Biochemist: The target is a surface-adhesin protein E-like domain-containing protein from Variovorax sp.

Target sequence: MQISYRASTCLFLLCGALTAQAGWFTVAGIAGDDRGDYVQVDPVTLRFDGALRWLDVRVSRAAERTSTEGVRFRSFQGVAEVDCSASTARYVSATFHAEPHFAGAPIARFDYPRDRVRPMAFRQIEGNVSARVVRAACAVEPPGSDPTPSGEGPVGPDRGSAR

Starting minibinder: MKLEKKIREFLIALLEYYFIDLFKSLKKSGKGGVVNFSELSDKLNDEEFKEFFKEAMKIYEKAQKKGDYEEAYKEFKELFKKYEKK

Predicted complex (target, then binder):
């Protein structure tokens, strides 16, 4: 008499392929460029709370860099928090990789509280990318808020304050 | 995949901010008219919009590196016509 292990489990462990719904859009550089820096955002992750916005951002670097925490990395993915009242952005968290293109296992992960700001600066990447991402995130009306008068391009000084 | 309205608004705002400087420097040509990203976006399904965004950003990146905004405008106008005819 044989007894085989007829394991009928592991049915729900393969939904990883459907996570391809992450929609990385390249906003600087060329995606997959081993020799260049590139920046991507995932607008599917865009969230709102008053003057705050959050979205996932990732950066692949042309060469190894060292983070403030001493991590030697080639790429990272983080959650950016945009403050539309200040027109600034910071990382809330970041996950670092030793390889470009976010490949391989993470080698470090950090959370950044507000008393230890890590600016979303994209240093040494041309095109004012941080400012453009901030402005775009702040141009979107939060769900459920009343529409403000549209900026027909020209905008009065009432945009320059805590809006 | 799905590009909900807020996602499209964000991406359109990005395109507008990237291309504002191009259009300002080329407005003197007079012909070319206004580029309406929102109107084009309404005509595109999600996959068409993703491809349009990717191609537009490639044109911008080339223009930024070379400083050749007249060529970038021509390429962009051809790109816009390609997708407008869909």
């Amino acid at each position: 008499m044989q007894i085989s292990y007829r394991a009928s489990t592991c049915l729900f462990l393969l939904c990883g392929a459907l996570t391809a719904q992450a929609g990385w859009f390249t906003v600087a550089g060329i995606a997959g460029d081993d020799r260049g820096d590139y920046v991507q955002v995932d607008p599917v992750t865009l969230r709102f709370d008053g003057a705050l916005r959050w979205l996932d951002v990732r950066v692949s670097r042309a060469a190894e860099r060292t983070s403030t925490e001493g991590v030697r990395f080639r790429s990272f993915q983080g959650v950016a928090e945009v403050d539309c009242s200040a027109s600034t952005a910071r990382y809330v968290s970041a996950t670092f990789h030793a390889e470009p293109h976010f490949a391989g296992a993470p080698i470090a992960r950090f959370d950044y509280p507000r008393d230890r700001v890590r600016p979303m600066a994209f240093r040494q990447i041309e095109g004012n990318v941080s400012a453009r991402v901030v402005r775009a995130a702040c141009a979107v009306e939060p769900p459920g808020s009343d529409p403000t008068p549209s900026g027909e391009g020209p905008v009065g000084p009432d945009r320059g304050s805590a809006r | 995949m799905k590009l909900e309205k807020k996602i499209r608004e964000f991406l359109i705002a990005l395109l507008e901010y990237y291309f504002i400087d191009l259009f300002k420097s080329l407005k003197k040509s007079g012909k070319g008219g206004v580029v309406n990203f929102s109107e084009l976006s309404d005509k595109l399904n999600d996959e068409e919009f993703k491809e349009f965004f990717k191609e537009a950003m490639k044109i911008y990146e080339k223009a930024q590196k070379k400083g050749d905004y007249e060529e970038a405008y021509k390429e962009f106008k051809e790109l816009f016509k390609k997708y407008e005819k869909k």

Structural biologist: All the structures and binding outcomes here are computed predictions, not measurements.

Biochemist: Say we put K6L/F10W into the binder. Gain, loss, or no real change in binding?

Structural biologist: A large predicted loss. The binder's Phe10, on helix 1, sits among the target's Val41, Pro43, Leu55, Ala136 and Ala137, while binder Lys6 only grazes the surface. The variant has no reliable placement. Tryptophan may be too bulky for that hydrophobic pocket, though the swaps aren't separated.

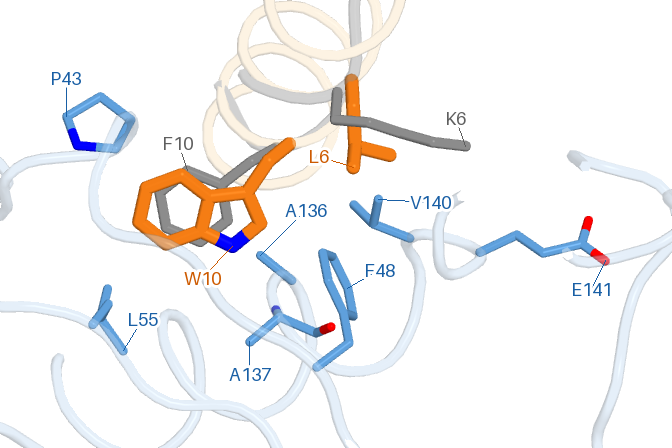
F10W and K6L near target Pro43, Phe48 and Leu55, with old side chains gray, new ones orange and target residues blue. In every panel, a dashed line is a polar contact in that particular model; a bond that most other predictions lack is treated as absent in the text.

Biochemist: Does F10Y/Y17D/F53L/Q64L improve binding?

Structural biologist: No, it is a severe predicted regression, with no dependable pose. It alters the pocket residue, Tyr17 against target Arg135 and Ala136, Phe53 against target Phe25, and the peripheral Gln64, so blame is hard to assign.

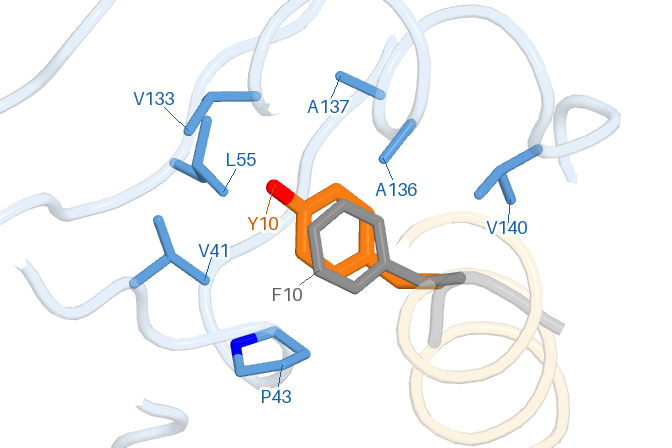
F10Y among target Val41, Pro43, Leu55 and Ala136.

Biochemist: Could F53R weaken the interaction?

Structural biologist: Yes, it is expected to weaken it greatly. Phe53, on binder helix 3, rests against target Phe25, and with arginine no convincing complex emerges. A charged side chain probably substitutes poorly for that aromatic packing.

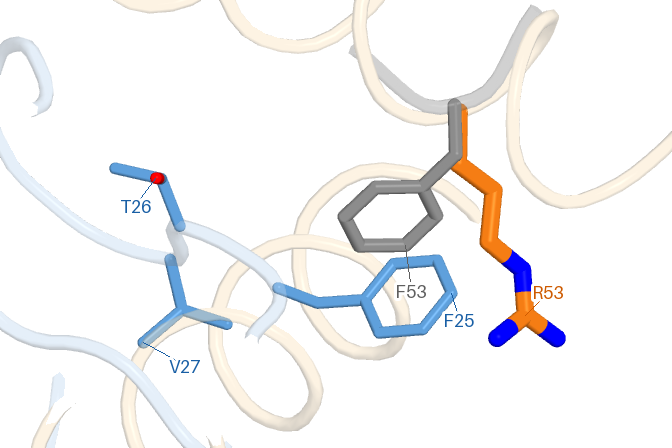
F53R overlaid on the earlier pose, beside target Phe25, Thr26 and Val27.

Biochemist: I'm worried M1K/L14R/Y17F/E61D might wreck binding. Should I be?

Structural biologist: Yes, binding is predicted to worsen sharply, leaving the pose uncertain. Leu14 lies against target Val133 and Ala136, where arginine could bury a charge. Shortening Glu61 might also break its hydrogen bond to the backbone of target Gly29.

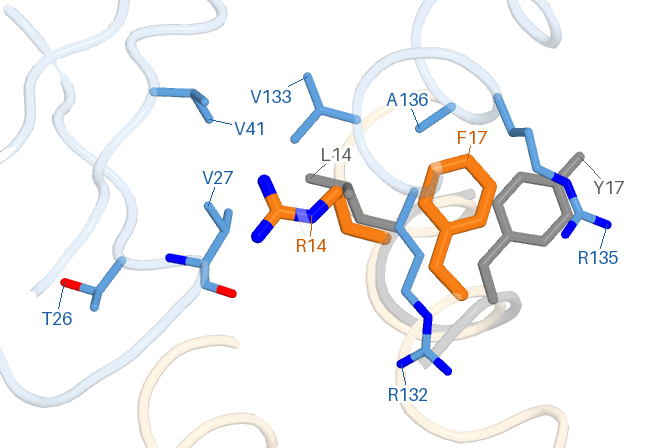
Y17F and L14R overlaid on the earlier pose, near target Val133, Arg135 and Ala136.

Biochemist: Pick the word for binding with F10Y/L11A: stronger or weaker?

Structural biologist: Much weaker in the model, which finds no clear arrangement. Tyrosine would bring a hydroxyl into the nonpolar pocket, and alanine would trim Leu11's packing against target Phe25 and Pro43. Either could hurt.

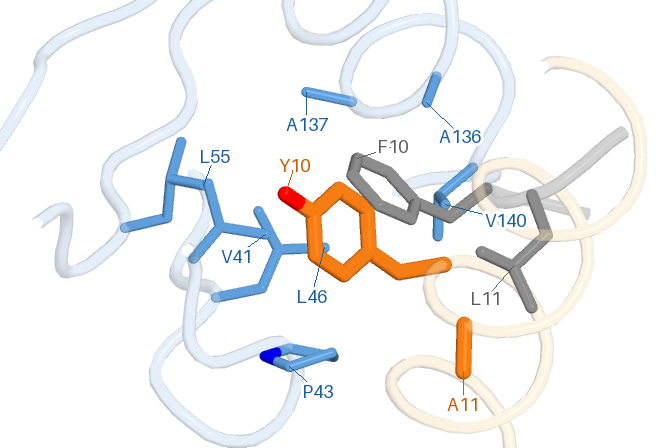
F10Y and L11A near target Val41, Pro43 and Leu55.

Biochemist: Is binding worse or better with L14V/Y17D/F49L/K58E?

Structural biologist: Better than the start, by prediction, making this the best design so far. Where Tyr17 simply leaned on the target, Asp17 forms a salt bridge with its Arg135 and touches its Arg132; an acid plausibly suits that basic patch. Binder position 14 trades target Val133 and Ala136 for Val27 and Arg132, while positions 49 and 58 make no lasting contact. The binder's Lys6 and Glu9 also gain hydrogen bonds to the target backbone. No single swap earns the credit, and all four carry forward.

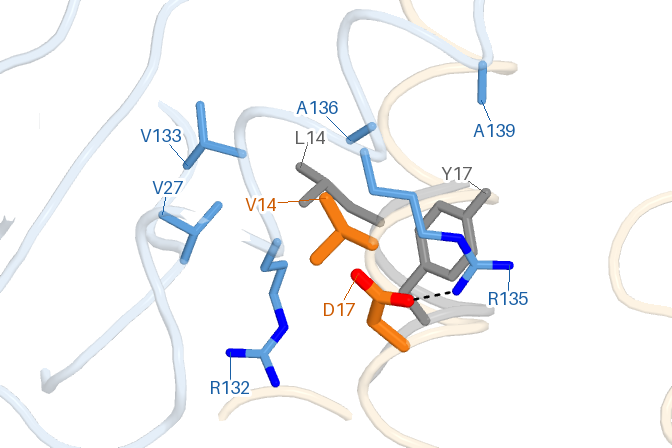
Y17D and L14V near target Val27, Arg132 and Arg135.

Biochemist: Say we add F10K/Q64K. Gain, loss, or no real change?

Structural biologist: A heavy computed loss, with no trustworthy pose. Gln64 only skims target Glu126 and Gly127, so the likelier cause is lysine's charge in the hydrophobic pocket that Phe10 fills.

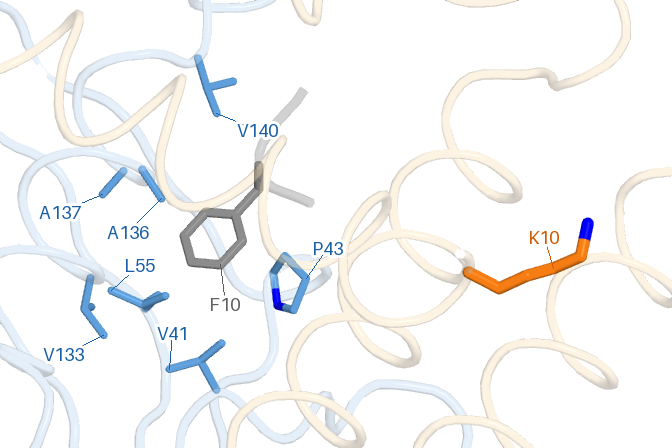
F10K overlaid on the earlier pose, among target Val41, Pro43 and Leu55.

Biochemist: Is L3H/E9D/F10L/Q64E an improvement?

Structural biologist: No, a major predicted regression, and the binder can't be placed reliably. Leucine is hydrophobic but may underfill the pocket, and the shorter Asp9 may miss Glu9's hydrogen bond to the backbone of target Glu141. Binder Leu3 and Gln64 have little contact to lose.

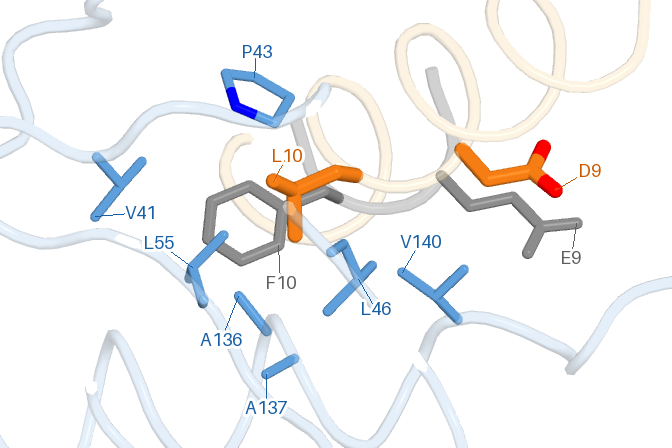
F10L and E9D near target Pro43, Leu55 and Val140.

Biochemist: Could I7L/Y60T weaken the interaction?

Structural biologist: Yes, the model has it far weaker. Ile7 touches target Pro43 and Val44, whereas Leu7 keeps only Pro43, and Thr60 loses Tyr60's faint contact with target Arg132. The binder shifts, taking its Lys50 and Phe53 off target Phe25. Isoleucine's branching may matter, but so may tyrosine's bulk.

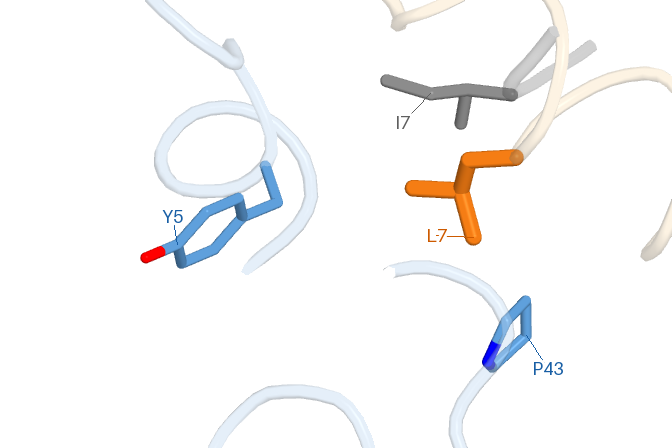
I7L near target Tyr5 and Pro43, with the old binder overlaid on the new pose.

Biochemist: Should I worry that E9K might wreck binding?

Structural biologist: It is predicted to worsen it, though not drastically. Glu9 lies against target Val140 and bonds to the backbone of Glu141; Lys9 merely brushes Val140, and the binder moves. Although lysine removes a like-charge pairing with Glu141, the hydrogen bond seems to be worth more.

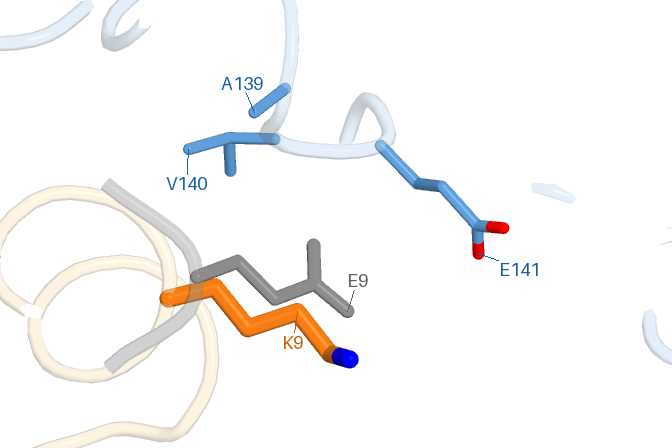
E9K beside target Ala139, Val140 and Glu141.

Biochemist: Which word fits E61A: stronger or weaker?

Structural biologist: Stronger, as modelled, so it joins the best design so far. Ala61 still touches target Gly29 but gives up Glu61's hydrogen bond there and its contact with Ala28. Meanwhile, the backbone of binder Asp17 gains a hydrogen bond to target Arg132. A small, helix-friendly side chain may sit more comfortably against this target loop.

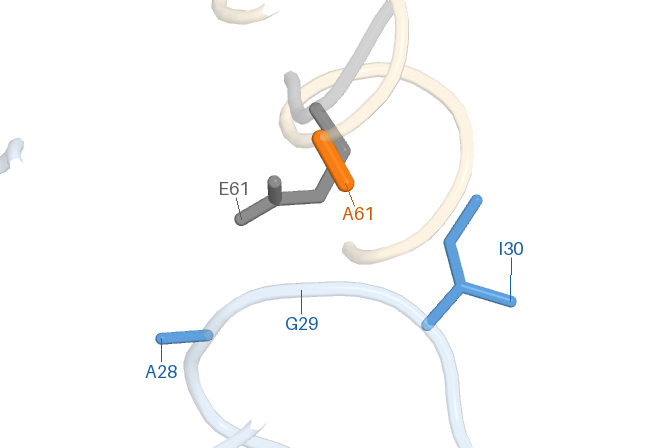
E61A beside target Ala28, Gly29 and Ile30.

Biochemist: Is binding worse or better with K50Q/Q64Y?

Structural biologist: Neither; the prediction is about the same, and the swaps aren't kept. Gln50 meets target Phe25 as lysine does, and Tyr64 settles against target Glu126. That may be offset by Val14 leaving target Val27 and Asp17 losing its backbone hydrogen bond.

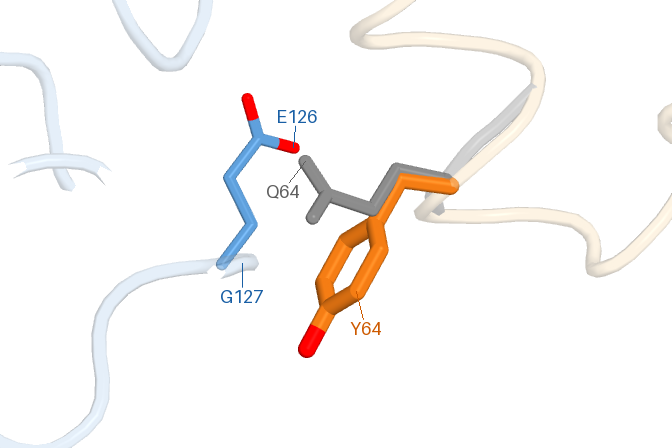
Q64Y beside target Glu126 and Gly127.

Biochemist: Suppose we introduce D21N/F53G/A61E/K65R. Gain, loss, or no real change?

Structural biologist: A large modelled loss. Asn21 lacks Asp21's salt bridge to target Arg132, Gly53 has no ring to offer target Phe25, and in the shifted pose neither Glu61 nor Arg65 holds a contact. Several losses probably add up.

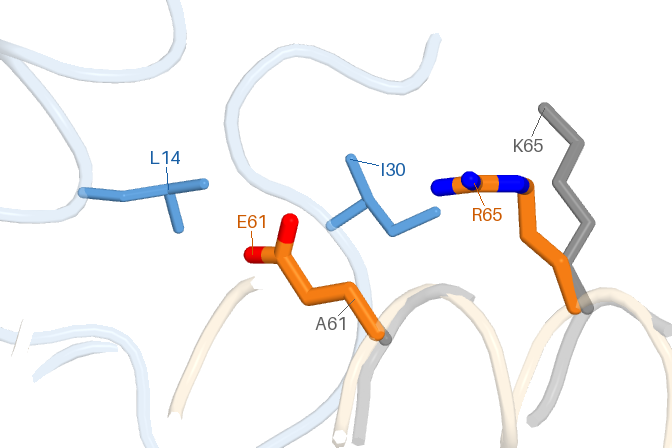
A61E and K65R with target Leu14 and Ile30, the old binder overlaid on the new pose.

Biochemist: Does V14A improve binding?

Structural biologist: No, it is a predicted regression. Val14 nestles against target Val27, while Ala14 only just reaches target Ala136. A lone methyl group appears too small for this space.

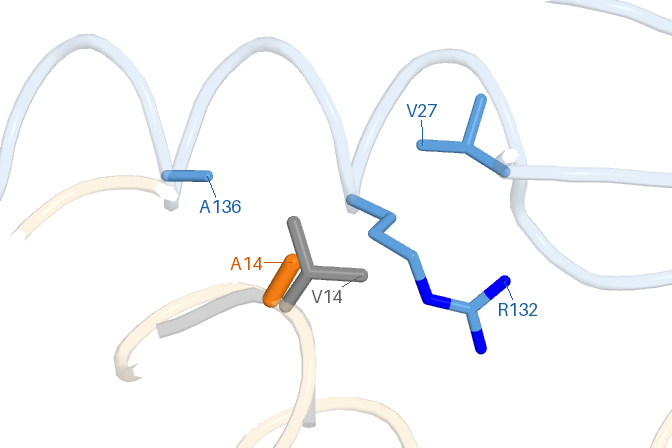
V14A near target Val27, Arg132 and Ala136.

Biochemist: Could A13V/K62L weaken the interaction?

Structural biologist: Unlikely; it is predicted to strengthen it, and both swaps are kept. Val13 retains alanine's contact with target Ala136 and adds Ala139. Leu62 reaches target Ile30, where lysine made no stable contact. The added hydrophobic packing, from either swap or both, seems to outweigh losing Glu9's contact with target Val140 and a salt bridge from Asp17 to target Arg132.

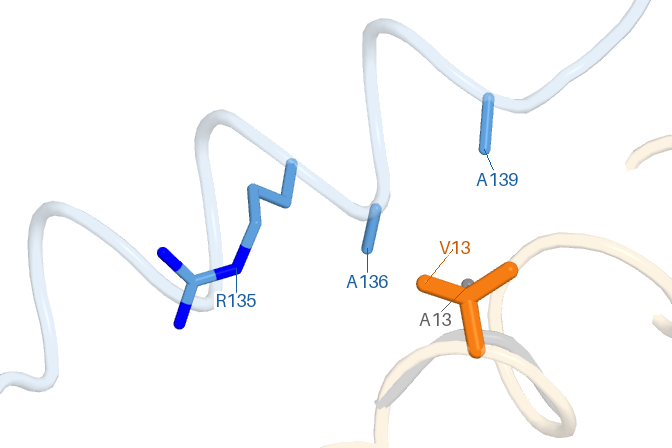
A13V beside target Arg135, Ala136 and Ala139.

Biochemist: I'm worried about L3M/K6N/L11I/F53W. Should I be?

Structural biologist: Yes, expected binding falls steeply. Asn6 touches target Val140 but loses Lys6's packing against target Phe48 and its hydrogen bonds to the backbone of Val44 and Leu46. The binder shifts, and its Glu9 lets go of target Glu141. Met3 and Ile11 keep similar contacts, and Trp53 even adds a hydrogen bond to target Thr26, apparently too little to compensate.

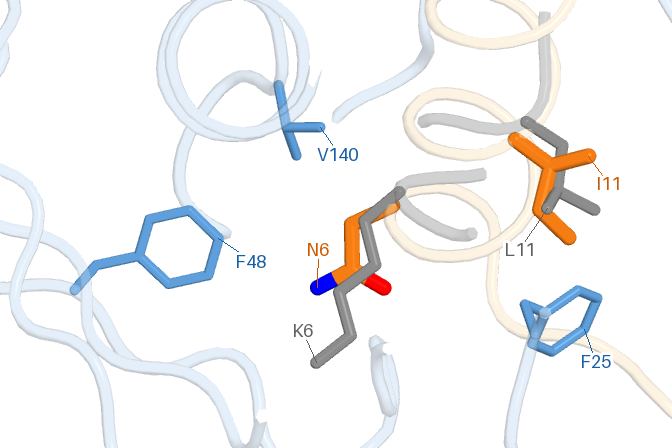
K6N and L11I near target Phe25, Phe48 and Val140, with the old binder overlaid on the new pose.

Biochemist: Stronger or weaker with M1K/L11M/D17W/K50Y?

Structural biologist: Far weaker by prediction, with no credible pose to show why. Tryptophan cannot form Asp17's salt bridge to target Arg135. The other swaps might disturb Met1 on target Ala22, or Leu11 and Lys50 around target Phe25.

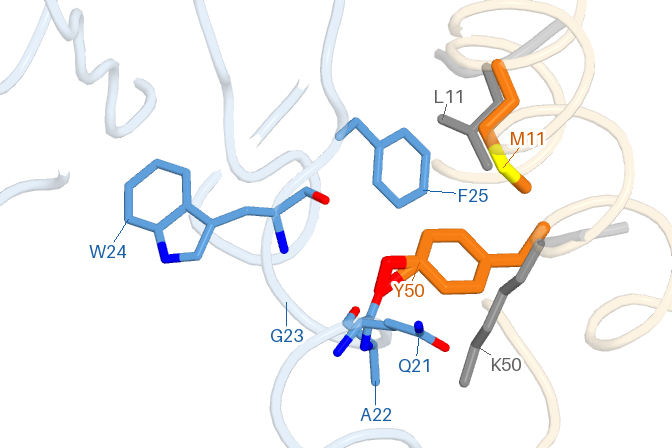
K50Y and L11M near target Ala22, Trp24 and Phe25.

Biochemist: Which design comes out best overall?

Structural biologist: The one carrying A13V/L14V/Y17D/F49L/K58E/E61A/K62L. It is predicted to bind far better than the start, with a confidently modelled interface.

Its sequence is: MKLEKKIREFLIVVLEDYFIDLFKSLKKSGKGGVVNFSELSDKLNDEELKEFFKEAMEIYALAQKKGDYEEAYKEFKELFKKYEKK

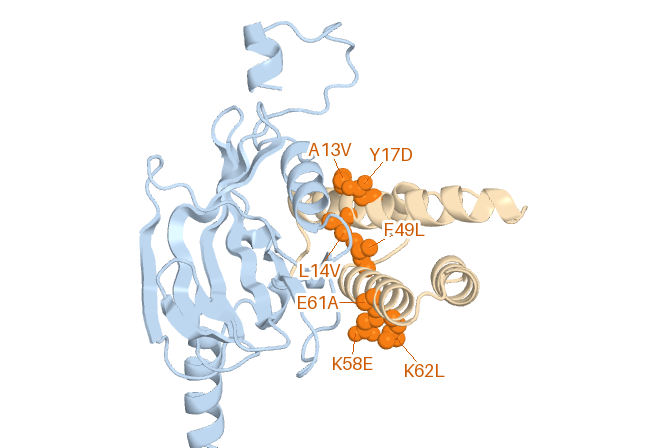
The final complex, with the target pale blue, the binder pale orange and side chains that differ from the start as orange spheres.

Biochemist: So what does this target want from a binder?

Structural biologist: The predictions favor two aromatic anchors: Phe10 in the pocket around target Pro43 and Leu55, and Phe53 against target Phe25. Around them they favor aliphatic side chains on the binder, namely Ile7, Leu11, Val13 and Val14, plus a small Ala61 and a hydrophobic Leu62 at the target's Gly29–Ile30 loop. Acids at binder positions 17 and 21 complement target Arg135 and Arg132, while Lys6, Glu9 and Tyr18 hydrogen-bond to the target backbone.

They disfavor arginine at binder position 53, lysine at 9 and alanine at 14. Every variant replacing Phe10 also fares far worse, although always alongside other swaps, so that ring is best left in place.